Client: How does a small helical protein grip a site made mostly of loops, where prolines and exposed backbone lie among charged side chains? The target is dihydroneopterin aldolase from Gemmatimonadota, and the design is a 64-residue minibinder.

Target: MGDSLAVSLRGLRFHALVGILPHEREIAQPLEVDITVWRDDASRAAPLLDYRALHDVVSARVRGAEIRYLEDFAHDVCDGALALDGVARARIAVRKPHVPLGAPLDHAEVVLERERAS

Starting binder: MTVDEIDQELRQALANFLLNGTERIADSGLSKKEKQKAFNELWGTHDQKQAAIKAYIAKLRAAQ

Structure prediction before any mutation:
């Protein structure tokens, strides 16, 4: 069993319009993102995976199209991560910490983990 | 009242405060900029209040 190399950025924080409720379309709220990517081959000969490229994948999506559903955001970020050279697998966790449900909670979260199709 | 019941009541009160505050800001006649500021202030205190509740409950449990 060979090595597995993962690169993570955790706790990336943005402010964006997120969700479908009327106030969510008008008032920006925190959006918190973890992104992890894996290479199958951890060989030292392999090109280094630049964590700045991971950040750019996430930040480009935040600045891009409207974020209505966290699931769509997670899919789009996963697609961007898997398009990076040498990335075999990606895991995205996206969180809304400011959810006014009227019930105690820390956040709402969507997690998507996907391998690149061979 | 048990410590667990106090914990739940404090957390529920905070949840109600945040829901009601969010609705009041959303339904207000404030400008978008003013709504954003009010929302940031409302939810900015949330993290502090959650931490304070957790710390207070921990003290109550240690005293049992």
């Amino acid at each position: 069993m060979g090595d597995s190399l993962a690169v993570s950025l955790r706790g990336l924080r943005f402010h964006a319009l997120v969700g479908i409720l009327p106030h969510e379309r008008e008032i920006a709220q925190p959006l918190e993102v973890d992104i992890t990517v894996w290479r199958d081959d951890a060989s030292r000969a392999a090109p280094l995976l630049d964590y700045r490229a991971l950040h750019d994948v996430v930040s480009a999506r935040v600045r891009g199209a409207e974020i209505r559903y966290l699931e769509d955001f997670a899919h789009d970020v996963c697609d961007g991560a898997l398009a990076l050279d040498g990335v075999a697998r990606a895991r995205i966790a996206v969180r809304k910490p400011h959810v006014p449900l009227g019930a105690p909670l820390d956040h709402a979260e969507v997690v998507l983990e996907r391998e690149r199709a061979s | 009242m048990t410590v667990d019941e106090i914990d739940q009541e404090l957390r529920q009160a905070l949840a109600n405060f945040l829901l009601n505050g969010t609705e009041r800001i959303a339904d207000s006649g404030l400008s978008k900029k003013e709504k954003q500021k009010a929302f940031n202030e409302l939810w900015g205190t949330h993290d502090q209040k959650q931490a304070a509740i957790k710390a207070y409950i921990a003290k109550l449990r240690a005293a049992q």

Consultant: It has to cover nonpolar surface while satisfying polar groups. The binder's first helix lies along the target loop from Pro100 to Pro104, while its second meets target Glu26 to Gln29 and His98 to Pro100. Every structure and outcome here is a computed prediction, with no binding measurements behind it.

Client: Binder Lys35 forms a salt bridge with target Glu26 and rests on Ile27, while binder Asn40 grazes target Ala28. What is the net effect of tryptophan in place of Lys35 and valine in place of Asn40?

Consultant: A large net loss in predicted binding, with no reliable placement on the target. Trading a charge pair for a bulky ring may hurt here, but the valine could contribute too.

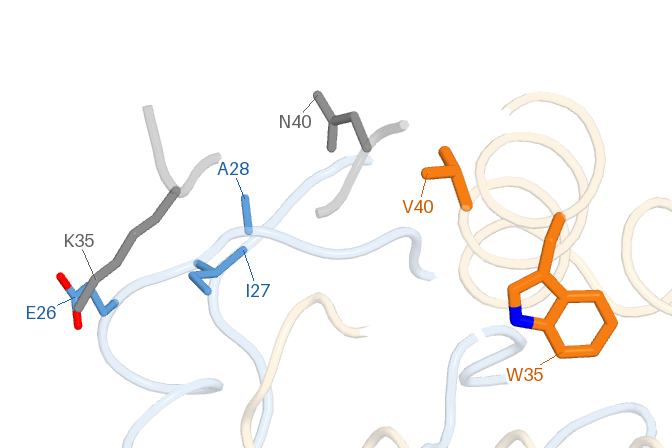
Tryptophan in place of Lys35 and valine in place of Asn40, overlaid on the earlier pose near target Glu26, Ile27 and Ala28, with old side chains gray, new ones orange and target residues blue. Each close-up shows one of several predicted models, with close polar atoms joined by dashes; the discussion ignores those that don't recur across predictions.

Client: Binder Arg11 lies against target Pro104, and binder Trp43 covers target His98, Val99 and Pro100. Should leucine in place of Arg11 and aspartate in place of Trp43 make predicted binding worse?

Consultant: Yes, far worse in the prediction, and no convincing complex emerges. A small, charged aspartate seems poorly suited to covering valine and proline.

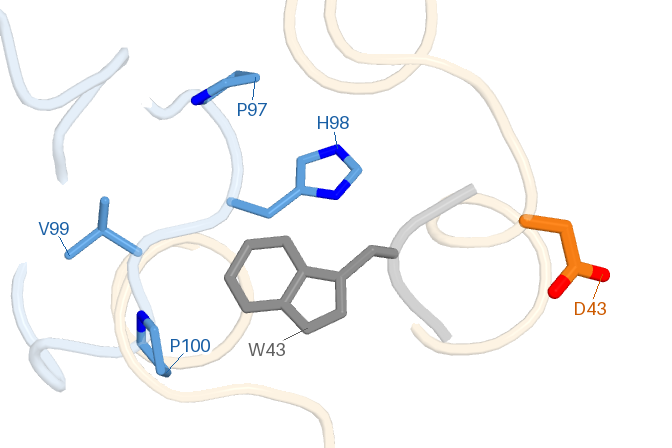
Aspartate in place of Trp43, overlaid on the earlier pose beside target Pro97 to Pro100.

Client: Binder Ala15 sits against target Gly102, Ala103 and Pro104, and binder Ala26 just reaches target His23. Is valine in place of Ala15, with leucine in place of Ala26, an upgrade?

Consultant: No, a steep predicted downgrade that leaves the binding mode uncertain. Both mutations add bulk, which may hold the first helix off the target.

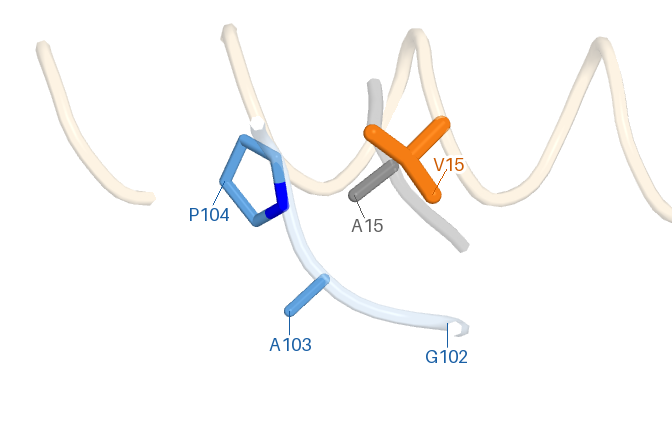
Valine in place of Ala15, beside target Gly102, Ala103 and Pro104.

Client: Is the target predicted to be bound less tightly with serine in place of binder Ala26, near target His23, and isoleucine in place of binder Lys35, against target Glu26 and Ile27?

Consultant: Yes, much less tightly, as modelled. No dependable contacts remain to explain it, though isoleucine cannot pair with a glutamate as lysine can.

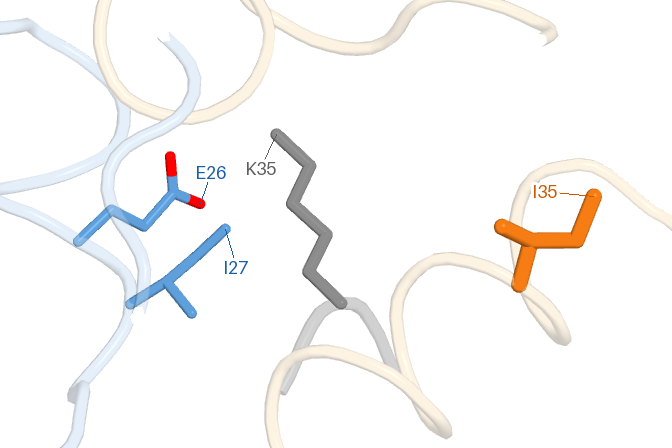
Isoleucine in place of Lys35, overlaid on the earlier pose near target Glu26 and Ile27.

Client: Binder Gln36 touches target Ala28 and hydrogen-bonds to its backbone. Is leucine in place of Gln36, with leucine in place of the loop-facing Ala15, an improvement?

Consultant: No, a big step backward in predicted binding, with no settled pose. Leucine cannot supply that hydrogen bond, and at position 15 it probably crowds the loop.

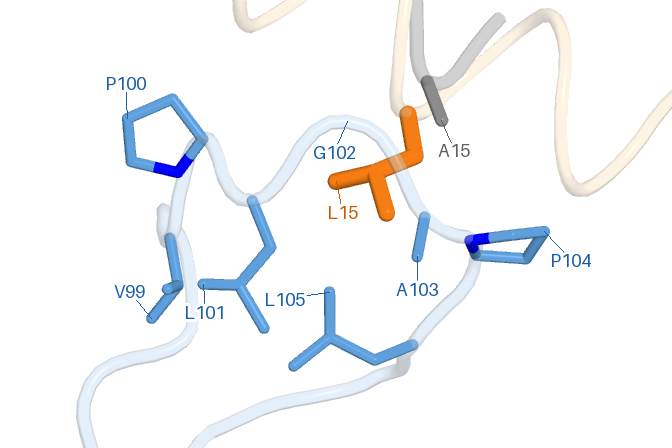
Leucine in place of Ala15, overlaid on the earlier pose along target Val99 to Leu105.

Client: Binder Glu23 has no lasting target contact, and binder Gln50 only brushes target Leu105 and Asp106. What is the net effect of leucine in place of Glu23 and lysine in place of Gln50?

Consultant: A net gain in predicted binding. Lys50 forms a salt bridge with target Asp106, while Leu23 finds no regular partner. The charge pair is the likelier cause, although neither mutation is seen alone. This mutant becomes the best design so far, and both mutations carry forward.

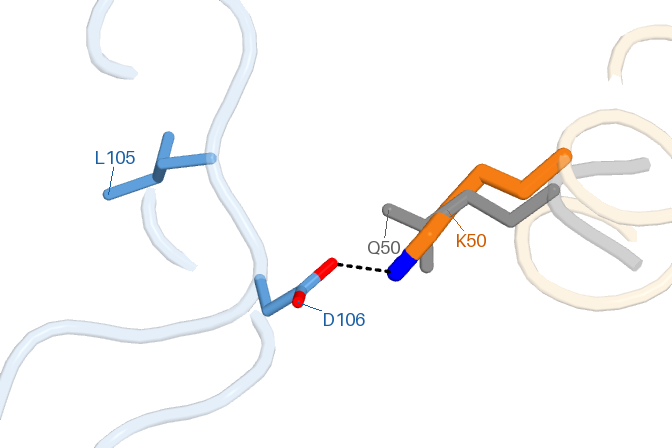
Lysine in place of Gln50, beside target Leu105 and Asp106.

Client: Binder Phe39 rests on target Ile27 and Gln29. Is the mutant with alanine in place of Phe39, plus serine in place of Gln36 at target Ala28, expected to bind worse than the best design so far?

Consultant: Yes, it is expected to bind far worse, and its position is unresolved. Shortening both side chains plausibly removes nonpolar cover and puts the target backbone out of reach.

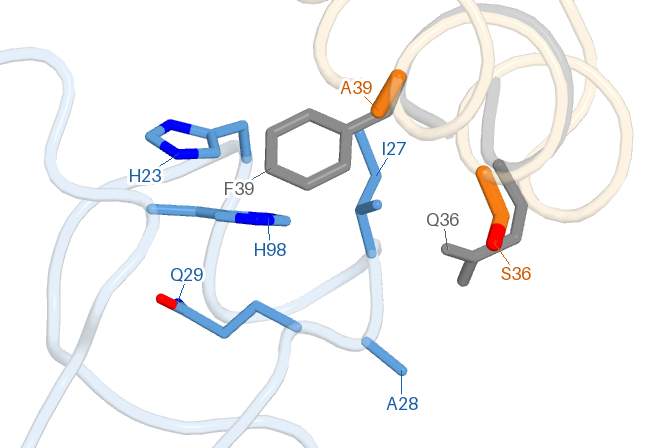
Alanine in place of Phe39 and serine in place of Gln36, overlaid on the earlier pose near target Ile27, Ala28 and Gln29.

Client: Binder Leu19 contacts target Pro100 and Gly102, and binder Thr22 contacts target His23 and Pro100. Is aspartate in place of Leu19, with isoleucine in place of Thr22, an upgrade?

Consultant: No, a predicted downgrade. Asp19 hydrogen-bonds to target His98, and Ile22 meets target His23 and His98. Binder Leu18 gains target His98 as Trp43 loses it, and binder Phe39 and Trp43 reach target Pro30. But binder Ala15 leaves target Gly102 and Ala103, suggesting that the new contacts come at the cost of a close fit along the loop.

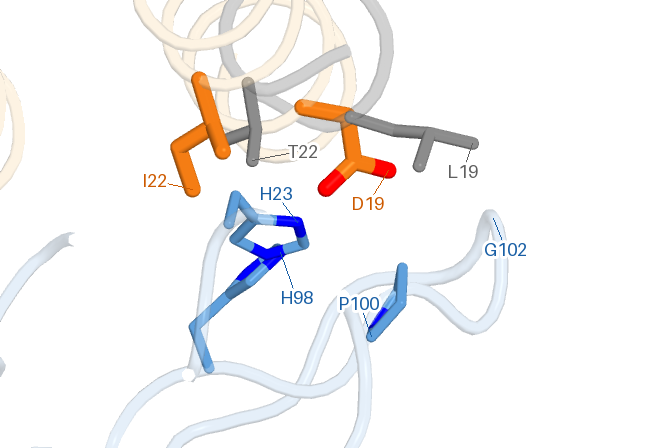
Isoleucine in place of Thr22 and aspartate in place of Leu19, among target His23, His98, Pro100 and Gly102.

Client: Binder His46 skims target Pro97 and His98. Is asparagine in place of His46, with tyrosine in place of Arg11 at target Pro104, an improvement?

Consultant: No, the prediction is a long step backward. Tyr11 still lies on target Pro104, and Asn46 has no consistent contact. These modest changes do not explain so large a loss.

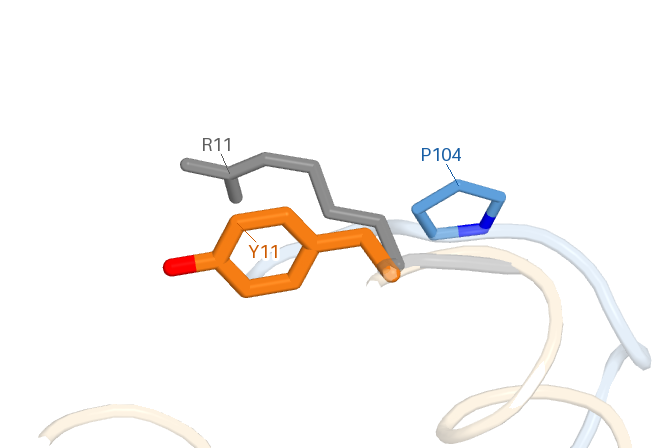
Tyrosine in place of Arg11, beside target Pro104.

Client: Binder Gln12 hydrogen-bonds to the backbone of target Gly102, and binder Lys50 pairs with target Asp106. Will modelled binding be less tight with methionine in place of Gln12 and arginine in place of Lys50?

Consultant: Yes, less tight, as computed. Met12 trades the hydrogen bond for contact with target Pro104, and Arg50 keeps the salt bridge. Either that trade or arginine's different geometry could be responsible.

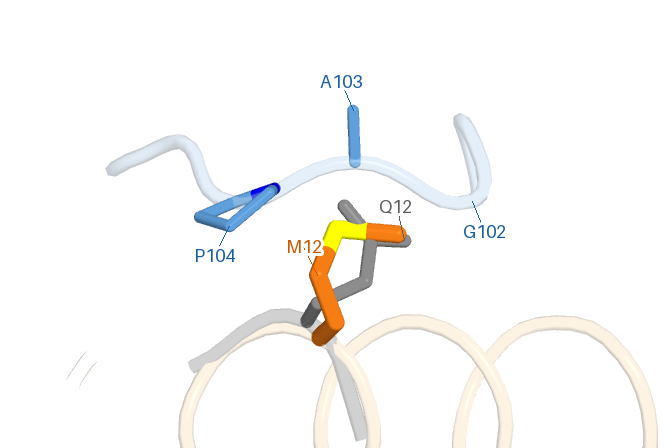
Methionine in place of Gln12, near target Gly102, Ala103 and Pro104.

Client: What is the net effect of valine in place of Leu19, over target Pro100 and Gly102, and arginine in place of Gln36, at target Ala28?

Consultant: A heavy net loss in predicted binding, without a trustworthy pose. Valine may be too short to reach the loop, and arginine too long to reproduce glutamine's hydrogen bond.

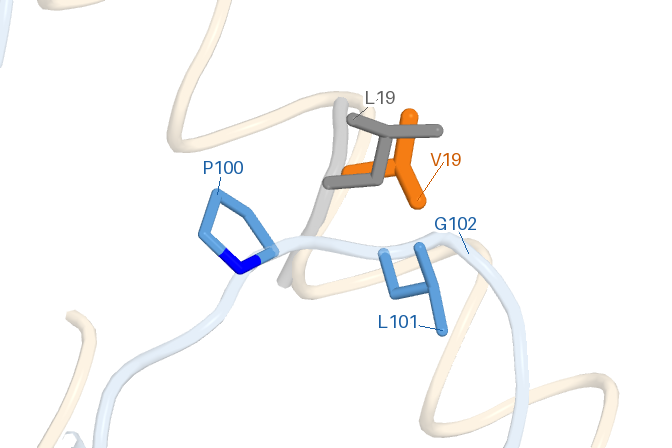
Valine in place of Leu19, overlaid on the earlier pose near target Pro100, Leu101 and Gly102.

Client: Consider leucine in place of Gln12, the partner of target Gly102, and leucine in place of Trp43, over target His98 to Pro100. We are deciding what to keep, so is worse binding expected?

Consultant: No, predicted binding is about the same, so the best design so far stays. Leu12 touches target Pro104, Leu43 meets target Pro30 and His98, and binder Leu18 settles onto target His98, Val99 and Pro100. Leu18 may compensate by covering the surface that tryptophan vacates.

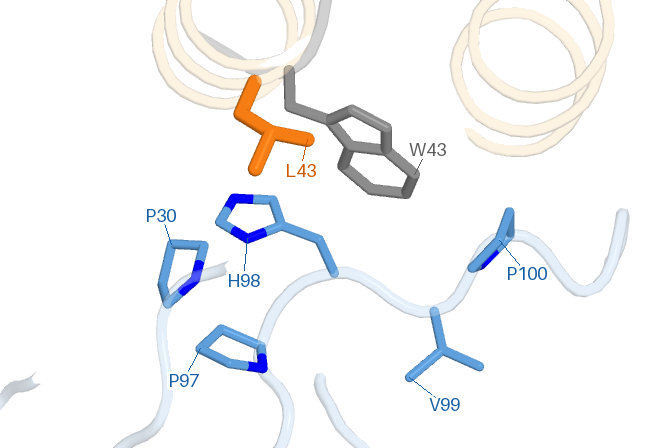
Leucine in place of Trp43, near target Pro30 and Pro97 to Pro100.

Client: Is serine in place of Thr22, against target His23 and Pro100, with leucine in place of Lys50, opposite target Asp106, an upgrade?

Consultant: No, a severe predicted downgrade, with no clear binding arrangement. Serine lacks threonine's methyl group and leucine lacks lysine's charge, so both contacts may suffer.

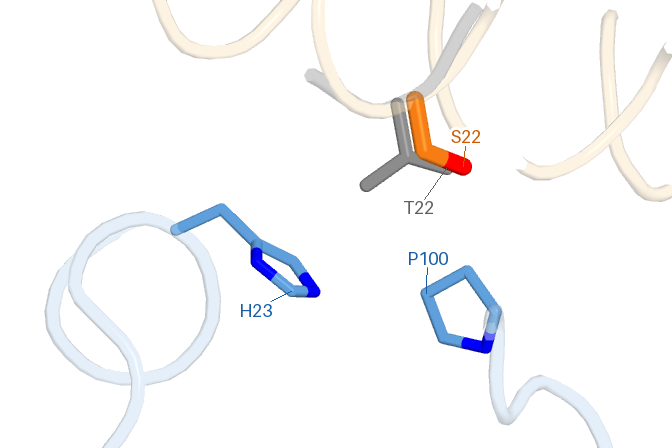
Serine in place of Thr22, beside target His23 and Pro100.

Client: Is leucine in place of Arg11, on target Pro104, with tyrosine in place of Trp43, on target His98 to Pro100, an improvement?

Consultant: No, modelled binding takes a major step backward, and the mutant has no credible placement. Every mutant lacking Arg11 fares badly, which casts suspicion on that loss, though each carries a second mutation.

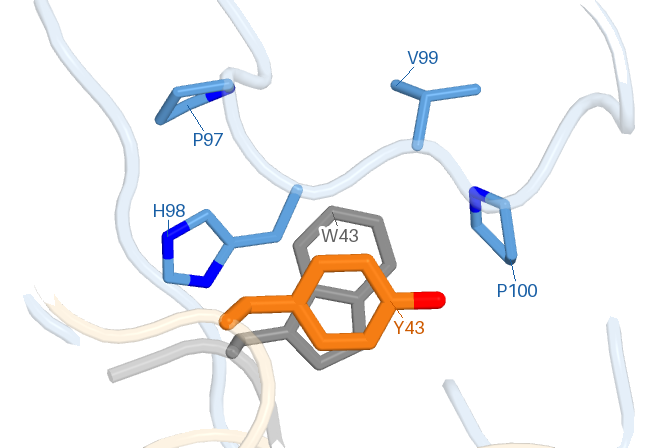
Tyrosine in place of Trp43, overlaid on the earlier pose beside target Pro97 to Pro100.

Client: Binder Ile25 lightly touches target Ile27. Is the target expected to be held less tightly with phenylalanine in place of Ile25 and alanine in place of Gln12, which bonds to target Gly102?

Consultant: Yes, far less tightly in the prediction, with no well-defined complex. Alanine may be too small to offset the lost hydrogen bond through packing, or phenylalanine may fit poorly.

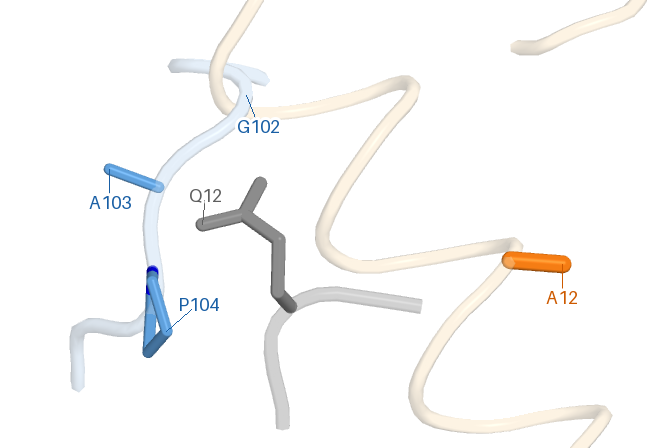
Alanine in place of Gln12, overlaid on the earlier pose near target Gly102 to Pro104.

Client: Binder Leu18 only grazes target Pro100, while binder Leu19 lies on that proline and target Gly102. What is the net effect of tryptophan in place of Leu18 and aspartate in place of Leu19?

Consultant: A large net loss in expected binding, and the pose is uncertain. Aspartate again accompanies a loss, perhaps because its charge sits too near the loop, and tryptophan may add crowding.

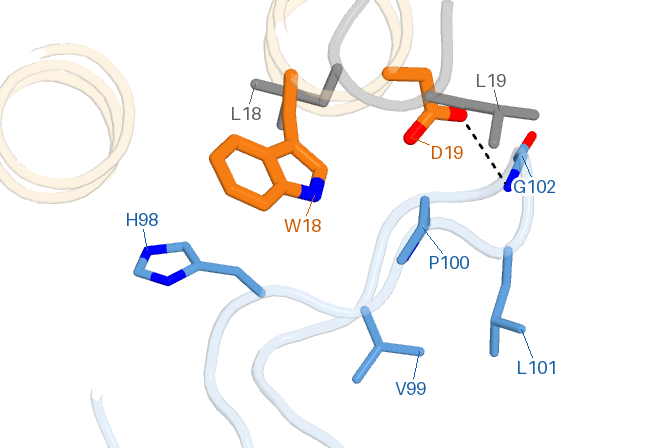
Aspartate in place of Leu19 and tryptophan in place of Leu18, along target His98 to Gly102.

Client: Should aspartate in place of Ile25, at the edge of target Ile27, and methionine in place of Gln36, bonded to target Ala28, give worse computed binding?

Consultant: Yes, the prediction is much worse than for the best design so far, with no reliable fit. Methionine cannot donate glutamine's hydrogen bond, and a carboxylate probably makes a poor neighbor for isoleucine.

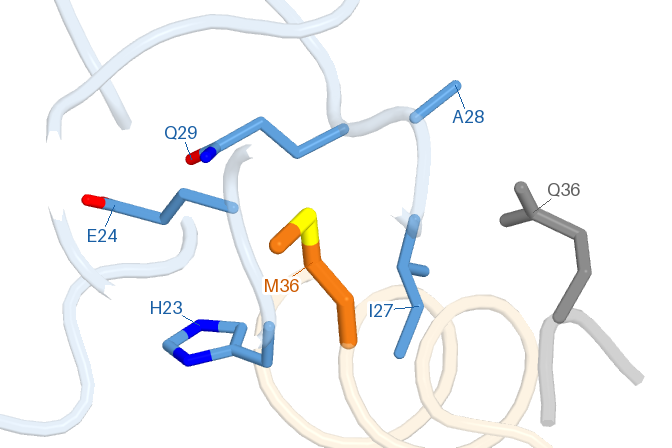
Methionine in place of Gln36, overlaid on the earlier pose near target Ile27, Ala28 and Gln29.

Client: Is lysine in place of Leu19, on target Pro100 and Gly102, with tyrosine in place of Trp43, on target His98 to Pro100, an upgrade?

Consultant: Yes, a large predicted upgrade, making this the best design so far. Lys19 keeps leucine's contacts, presumably through its long hydrocarbon stem. Tyr43 lies against target Gln29, Pro30 and His98, and binder Leu18 takes over target His98, Val99 and Pro100. Binder Lys35 loses its contacts with target Glu26 and Ile27, so that salt bridge appears dispensable here.

The smaller ring may leave room for Leu18 to engage. Yet the same tyrosine fares badly alongside leucine at position 11, and lysine is never seen alone, so the credit belongs to the pair.

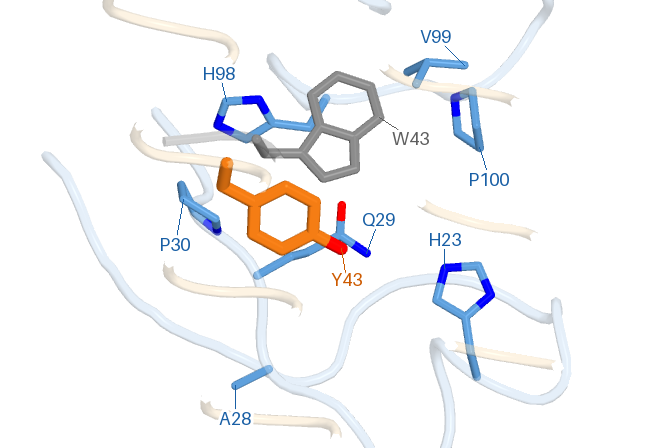
Tyrosine in place of Trp43, near target Gln29, Pro30 and His98 to Pro100.

Client: Which design is best overall?

Consultant: The one with lysine in place of Leu19, leucine in place of Glu23, tyrosine in place of Trp43 and lysine in place of Gln50. It is predicted to bind far better than the start, with a confidently modelled interface.

Final binder: MTVDEIDQELRQALANFLKNGTLRIADSGLSKKEKQKAFNELYGTHDQKKAAIKAYIAKLRAAQ

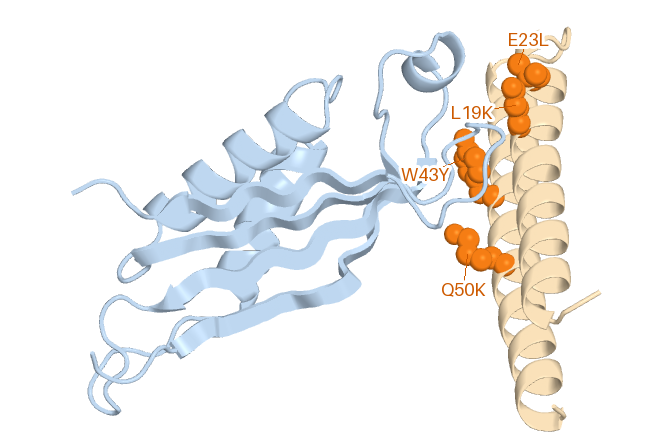
The whole final complex, with the target pale blue, the binder pale orange and side chains that differ from the start as orange spheres.

Client: What does this target want from a binder?

Consultant: On the first helix, the predictions favor a close fit to the target's proline-rich loop: Arg11 against target Pro104, a small Ala15, nonpolar Leu18 across target His98 to Pro100, a side chain with some reach at 19, and Thr22 against target His23 and Pro100. Binder Gln12 bonds to the loop's backbone, though leucine is tolerated there in one pairing.

On the second, they favor Gln36 bonding to the backbone of target Ala28, aromatic Phe39 against target His23 and Ile27, and Tyr43, paired with Lys19, spanning target Pro30 and His98. Polar partners complete the final interface: binder His46 hydrogen-bonds to target His98, binder Asp47 pairs with target Arg13, and binder Lys50 now bonds to the backbone of target Asp106.

They disfavor bulk at binder position 15, aspartate at 19 or 43, and giving up Arg11, Gln36, Phe39 or Lys50. Since the mutations all come in pairs, each of these preferences remains an inference.